A minibinder against a helical face of a Bacillaceae PRD domain

The site considered here, on a PRD domain-containing protein from Bacillaceae, asks a binder to satisfy two kinds of chemistry at once. Its helices present aromatic and aliphatic side chains, which favor burial, alongside charged and amide groups, which are costly to remove from water without a polar partner. The starting binder is a helical miniprotein of 73 residues. Every structure and outcome described here is a prediction from a modelled interface, not a measurement.

Target sequence: MKYENLLNQYKSLWQNRQLITDENTPEQVLKMTIQRELLDENAHPRVRKSLYEKFYQAIKRINESTLVAEDKEELISIHIFLMEQLRK

Starting binder sequence: SQQQAEEAMREAEREFEAEVAEIENPLDREFLRQHFSTFAAAQKGGSAKKMMRKMRRLIRIVREHPAEEAAQQ

Predicted starting complex, target first:
Amino acid sequence: MKYENLLNQYKSLWQNRQLITDENTPEQVLKMTIQRELLDENAHPRVRKSLYEKFYQAIKRINESTLVAEDKEELISIHIFLMEQLRK
Amino acid sequence: SQQQAEEAMREAEREFEAEVAEIENPLDREFLRQHFSTFAAAQKGGSAKKMMRKMRRLIRIVREHPAEEAAQQ
Repeated sequence: MKYENLLNQYKSLWQNRQLITDENTPEQVLKMTIQRELLDENAHPRVRKSLYEKFYQAIKRINESTLVAEDKEELISIHIFLMEQLRK
Repeated sequence: SQQQAEEAMREAEREFEAEVAEIENPLDREFLRQHFSTFAAAQKGGSAKKMMRKMRRLIRIVREHPAEEAAQQ
């Protein structure tokens, strides 16, 4: 239930984002979708933005949204976790 | 108690501001302060210590790669 709600909130901020459908749990779908966004995989390889630029932009978008603070905190925490993994 | 939670949050805020003061880039300071405000608002009687552990992780990321002016590119 928690990750289903977070996934819905994420989708409201990144409208028209296609979800990864080969994962079965909302947590996996949310994390894979965020990772794809951070890596800028929807952009043509020659014009992809850096991981850090995508991270700052995502966090700013979440903070400026109308989401309740608890949901903002949860989404931002997931971004921090993934950022640490992607940085190695 | 609520009073104890408020005192823990004030202590966390002092610790946060001390760390942010060491960051030279004003865009990074603003970014981190906005986050602190979001995390603090989310606590509602939660653990200020856990919140600060998350804030320190974010501060580390920012120190490694300071923001550029660049929503450009």

From the binder's second helix, F31 rests on the target's Y56 and I59, H35 and T38 hydrogen bond to its N63, and F39 and A42 lie against its E73. From the third helix, L58 and I61 cover a hydrophobic patch around the target's F55, while K54, R57 and E64 form salt bridges with the target's E73, E84 and R87, respectively. Mutations always refer to the binder, and each design is made from and compared with the running best, initially the starting binder.

The first design, I61T, is predicted to be strongly unfavorable. Isoleucine at this position sits against the target's Y52, F55 and M83, whereas the variant has no reliable bound arrangement. Threonine keeps the branched shape but is shorter and carries a hydroxyl, so it probably covers less of the patch while bringing a polar group into it.

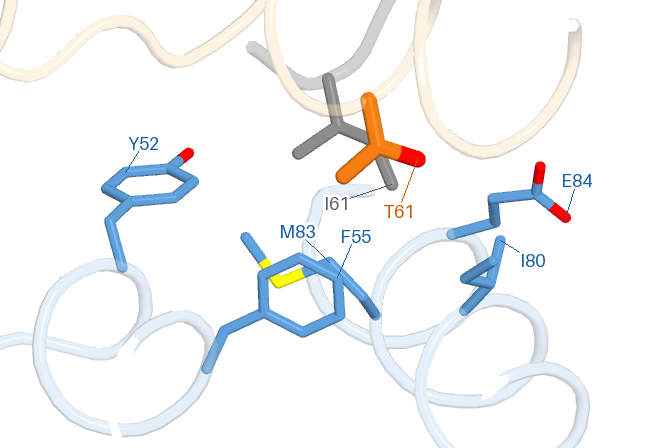
Binder mutation I61T near target Y52, F55 and M83, with the old side chain gray, the new one orange and target residues blue. Only one of the repeated predictions is pictured each time, with dashes for its possible hydrogen bonds; the discussion ignores those that don't recur across predictions.

Variant A70V gives about the same predicted affinity as the running best and is not kept. The alanine, in the fourth helix, only grazes the target's E53, and valine makes no lasting contact, which suggests a position peripheral to the interface.

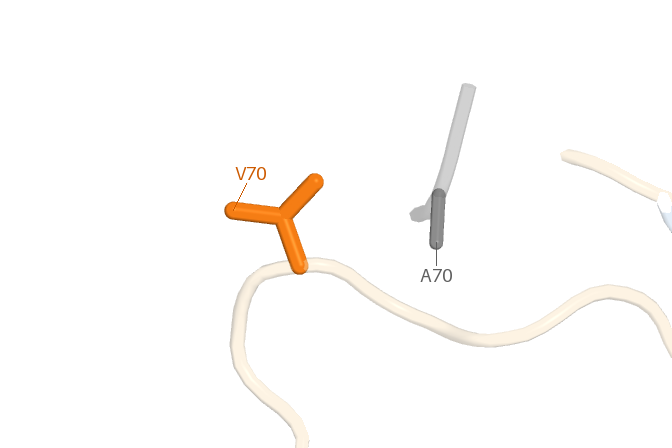
Binder mutation A70V, with no target residue close enough to be drawn.

With H35R/F39Y/A41Y/R57L, the modelled hold on the target loosens greatly, and the binder cannot be placed with confidence. H35 had touched the target's I59, N63 and I76, F39 its E73 and I76, and R57 its I80 and E84, while A41 only brushed its A69. Leucine cannot reproduce the salt bridge to E84, and the other replacements add bulk, but their effects cannot be separated.

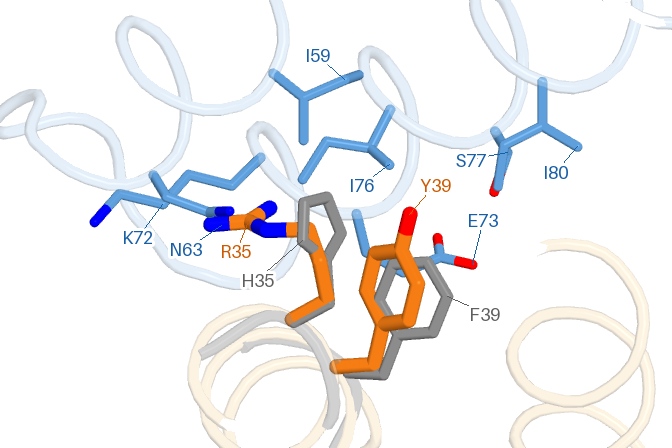
Binder mutations H35R and F39Y near target I59, N63, E73 and I76.

Q34N/L58I/I61D/A70L likely disfavors complex formation by a wide margin, and no dependable complex emerges. Q34 and A70 were marginal, but L58 lay on the target's F55 and I80, next to I61. Burying aspartate in this nonpolar patch is a plausible cause, although the design does not isolate it.

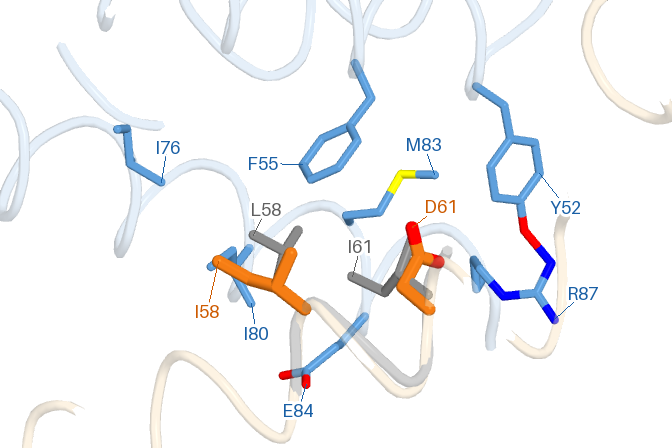
Binder mutations I61D and L58I near target Y52, F55, I80 and M83.

Adding A42E/K54V/L58F/E64D should make binding much weaker, and the binder's position becomes uncertain. Glutamate replaces an alanine that faced the target's A69 and E73, while valine removes the lysine that paired with E73, so charge repulsion may contribute. The larger residue at 58 and the shortened partner of target R87 could also matter.

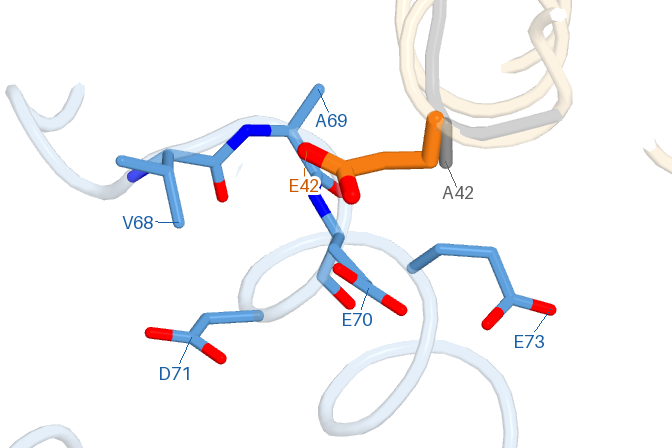
Binder mutation A42E near target A69, E70 and E73.

Applied alone, I61F is predicted to be highly detrimental, with no credible bound model. Phenylalanine is hydrophobic, but its rigid ring may not fit where isoleucine meets the target's Y52, F55 and M83. Together with threonine, it suggests that shape matters here as well as polarity.

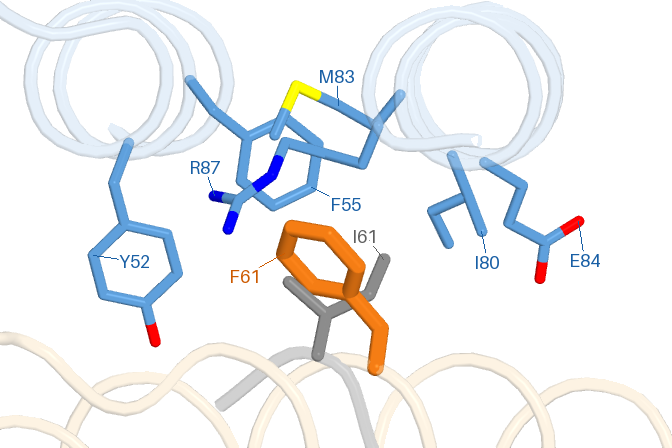
Binder mutation I61F near target Y52, F55 and M83.

I61M is unfavorable in the prediction. Methionine still reaches the target's F55 and M83 but loses Y52; elsewhere, binder H35 loses the target's I59, and binder R57 its I80. A flexible, unbranched chain appears to be accommodated without reproducing the fit of isoleucine.

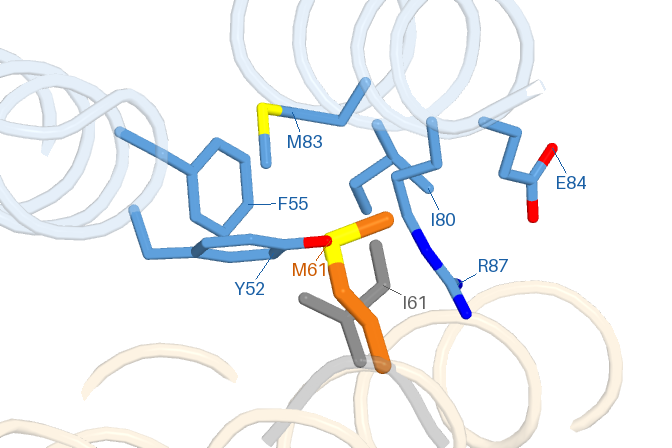
Binder mutation I61M near target Y52, F55, I80 and M83.

Variant Q3E/E19R/N25V/E64D brings a gain in predicted affinity and becomes the running best, so all four mutations are carried forward. Positions 3, 19 and 25 have no persistent target contact before or after. The shorter D64 loses the salt bridge to the target's R87, binder V62 leaves the target's Y56, and binder H65 loses its hydrogen bonds to the target's Y52 and Y56. These contacts do not explain the gain, and no single mutation can be credited.

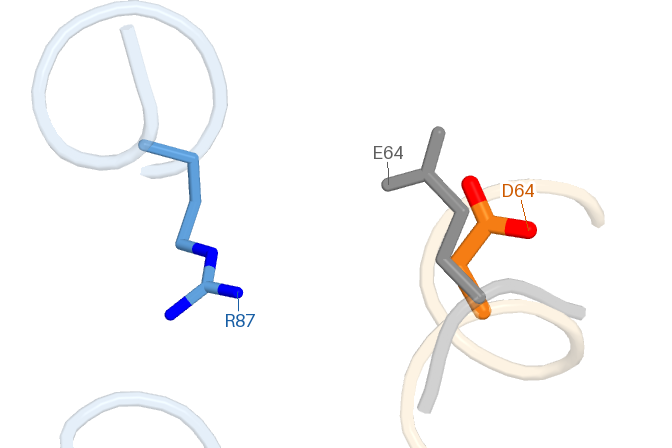
Binder mutation E64D near target R87.

With T38M/F39Y/L58Y/A70V, the predicted hold loosens sharply, leaving no trustworthy placement. Methionine cannot replace the hydroxyl that bonded T38 to the target's N63. The tyrosines bring extra size and polarity to positions that lay on the target's I76 (F39) and its F55 and I80 (L58). Any of these could be responsible; A70V, neutral in the earlier background, is the least likely.

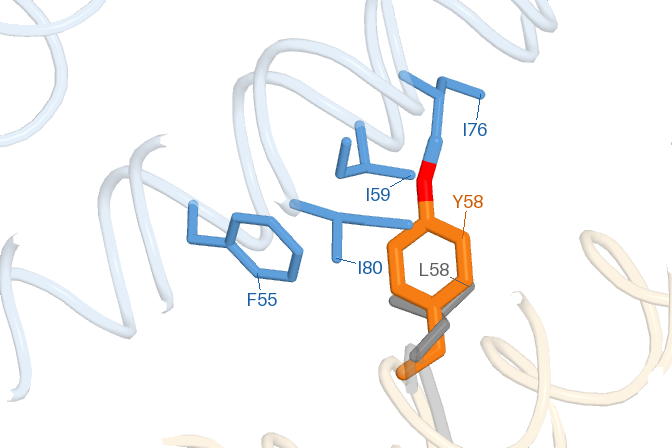
Binder mutation L58Y near target F55, I59, I76 and I80.

E69A likely leaves complex formation essentially unaffected, and it is not retained. The glutamate had no consistent partner, whereas alanine meets the target's Y52; binder E68 also reaches Y52, and binder Q72 the target's E53 and Y56. Extra contact from the fourth helix therefore need not improve the prediction.

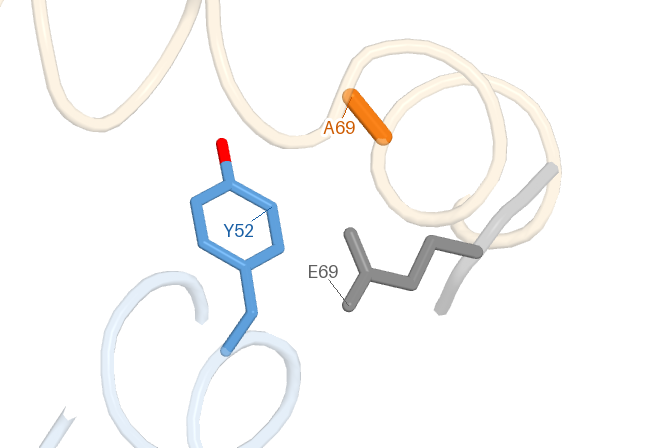
Binder mutation E69A near target Y52.

Introducing F31Y/H35R/V62T/E69K should weaken binding considerably, and no convincing complex is obtained. In the running best, F31 lies on the target's Y56, I59 and K60, and H35 on its I59 and N63, while V62 and E69 make little or no contact. A hydroxyl at 31 or a long cation at 35 may suit this partly nonpolar surface poorly, but neither is tested alone.

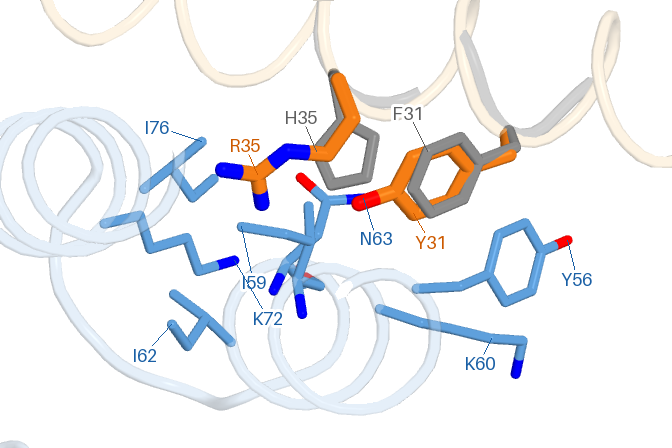
Binder mutations F31Y and H35R near target Y56, I59, K60 and N63.

F31M/F39Y/K54P/I61L is predicted to be very detrimental, and the binding geometry is left unresolved. It removes the ring at 31, adds a hydroxyl at 39 and reshapes the side chain that covered the target's Y52, F55, I80 and M83. Proline also eliminates the salt bridge to target E73 and the hydrogen bond to target S77, and may distort the third helix. Leucine at 61 cannot be judged amid so many changes.

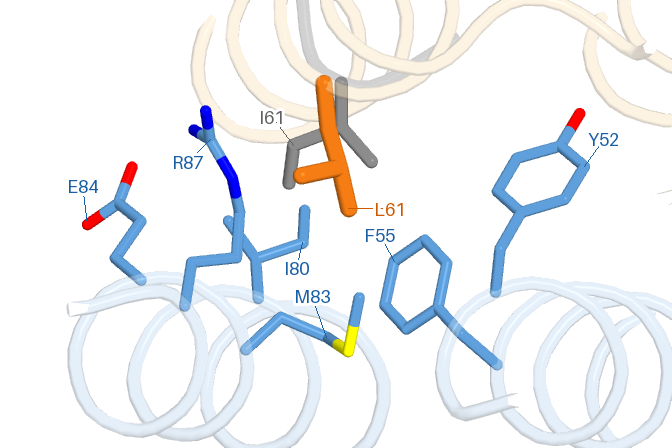
Binder mutation I61L near target Y52, F55, I80 and M83.

For A42R, the prediction is strongly unfavorable, with no settled mode of binding. Arginine might in principle pair with the target's E73, but alanine already lies against that residue and the target's A69. The likely difficulty is a lack of room.

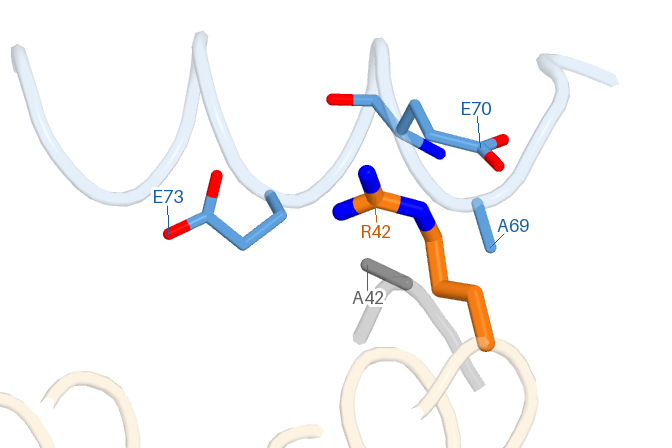
Binder mutation A42R near target A69, E70 and E73.

Variant A42M shows a large loss of predicted affinity and likewise cannot be positioned reliably. Since a neutral side chain fares as poorly as a cationic one opposite the target's A69 and E73, size is the simplest common explanation. It would also fit the earlier design containing A42E.

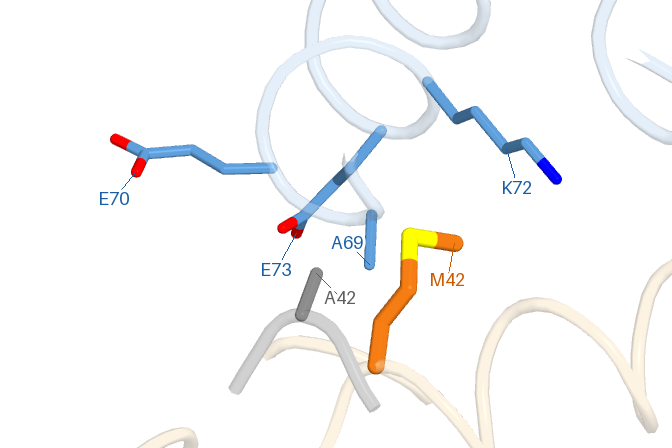
Binder mutation A42M near target A69, E70, K72 and E73.

With R60N, the computed hold on the target loosens. In the running best, binder R60 forms a salt bridge with the target's E84, whereas the shorter, neutral asparagine only skims the target's R87. Binder D64 gains contact with R87, but this apparently does not make up for the lost charge pair.

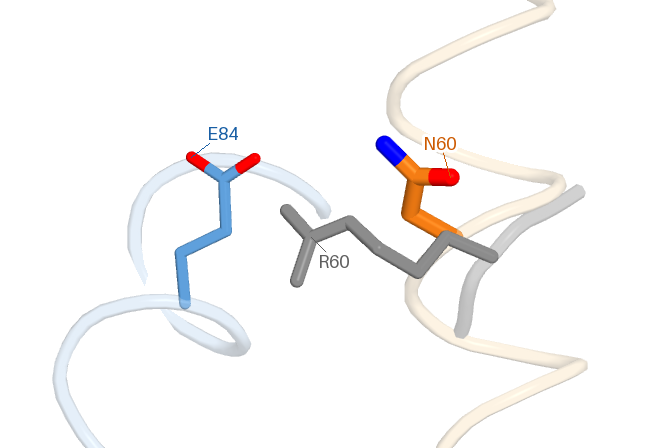
Binder mutation R60N near target E84.

T38S likely disfavors complex formation. Threonine hydrogen bonds to the target's N63 and leans on its K72, while serine makes only glancing contact with these residues and the target's A69, although binder H35 picks up a hydrogen bond to N63. Both side chains have a hydroxyl, so the methyl group of threonine probably supplies packing and helps to orient it.

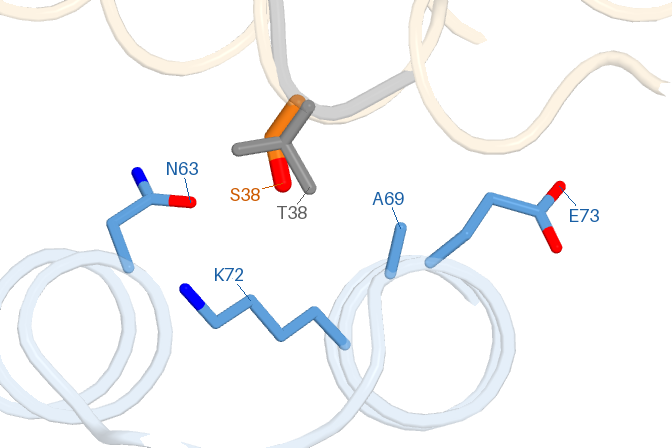
Binder mutation T38S near target N63, A69 and K72.

Adding H35T should make binding much tighter, and this design becomes the running best. The histidine lay against the target's I59 and N63 without a hydrogen bond; threonine gives up I59, bonds to N63 and contacts I76, and binder Q34 now settles against N63. A compact side chain with both a hydroxyl and a methyl group seems to suit this boundary between amide and aliphatic surface. The bond alone is unlikely to explain the gain, since histidine also makes it in the starting binder and in T38S.

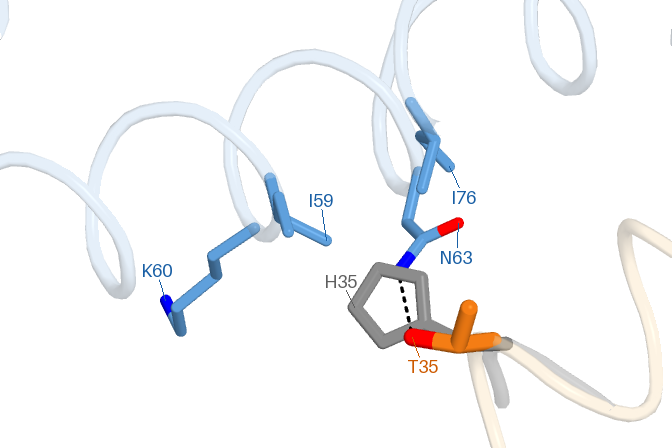
Binder mutation H35T near target I59, N63 and I76.

The best design overall thus carries Q3E/E19R/N25V/H35T/E64D and is predicted to bind far better than the start. Its interface is modelled with confidence, and in this model binder D64 does form a salt bridge with the target's R87.

Final binder sequence: SQEQAEEAMREAEREFEARVAEIEVPLDREFLRQTFSTFAAAQKGGSAKKMMRKMRRLIRIVRDHPAEEAAQQ

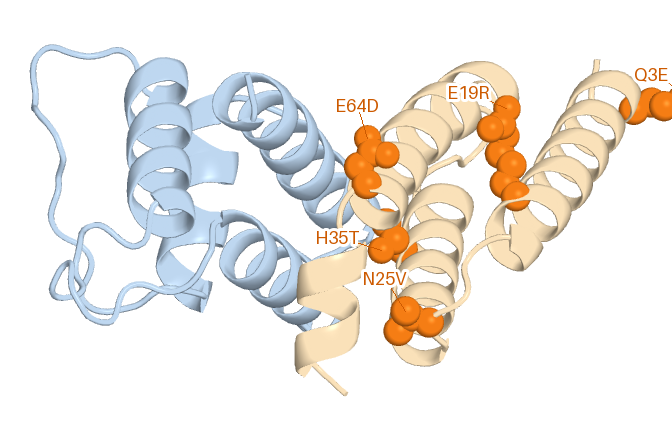
The whole final complex, with the target pale blue, the binder pale orange and side chains that differ from the start as orange spheres.

The predictions favor a binder that matches this target's hydrophobic surface closely in shape. Isoleucine is preferred at binder position 61, against the target's Y52, F55 and M83. F31, F39 and L58 cover the target's Y56, I59, I76 and I80, although these binder positions are varied only in combination, so their individual requirements are less certain. Around the target's N63, the predictions favor threonine at both 35 and 38, and opposite its A69 and E73, a residue as small as alanine at 42. Basic side chains suit the target's acidic groups: binder K54 pairs with E73 and binder R57 with E84, and arginine is preferred to asparagine at 60.

The changes to avoid, on this computed evidence, are added bulk at 42, a polar, aromatic or unbranched replacement at 61, loss of the methyl group at 38 and loss of the arginine at 60. Binder positions 69 and 70 tolerate the single mutations tried, but offer no predicted benefit.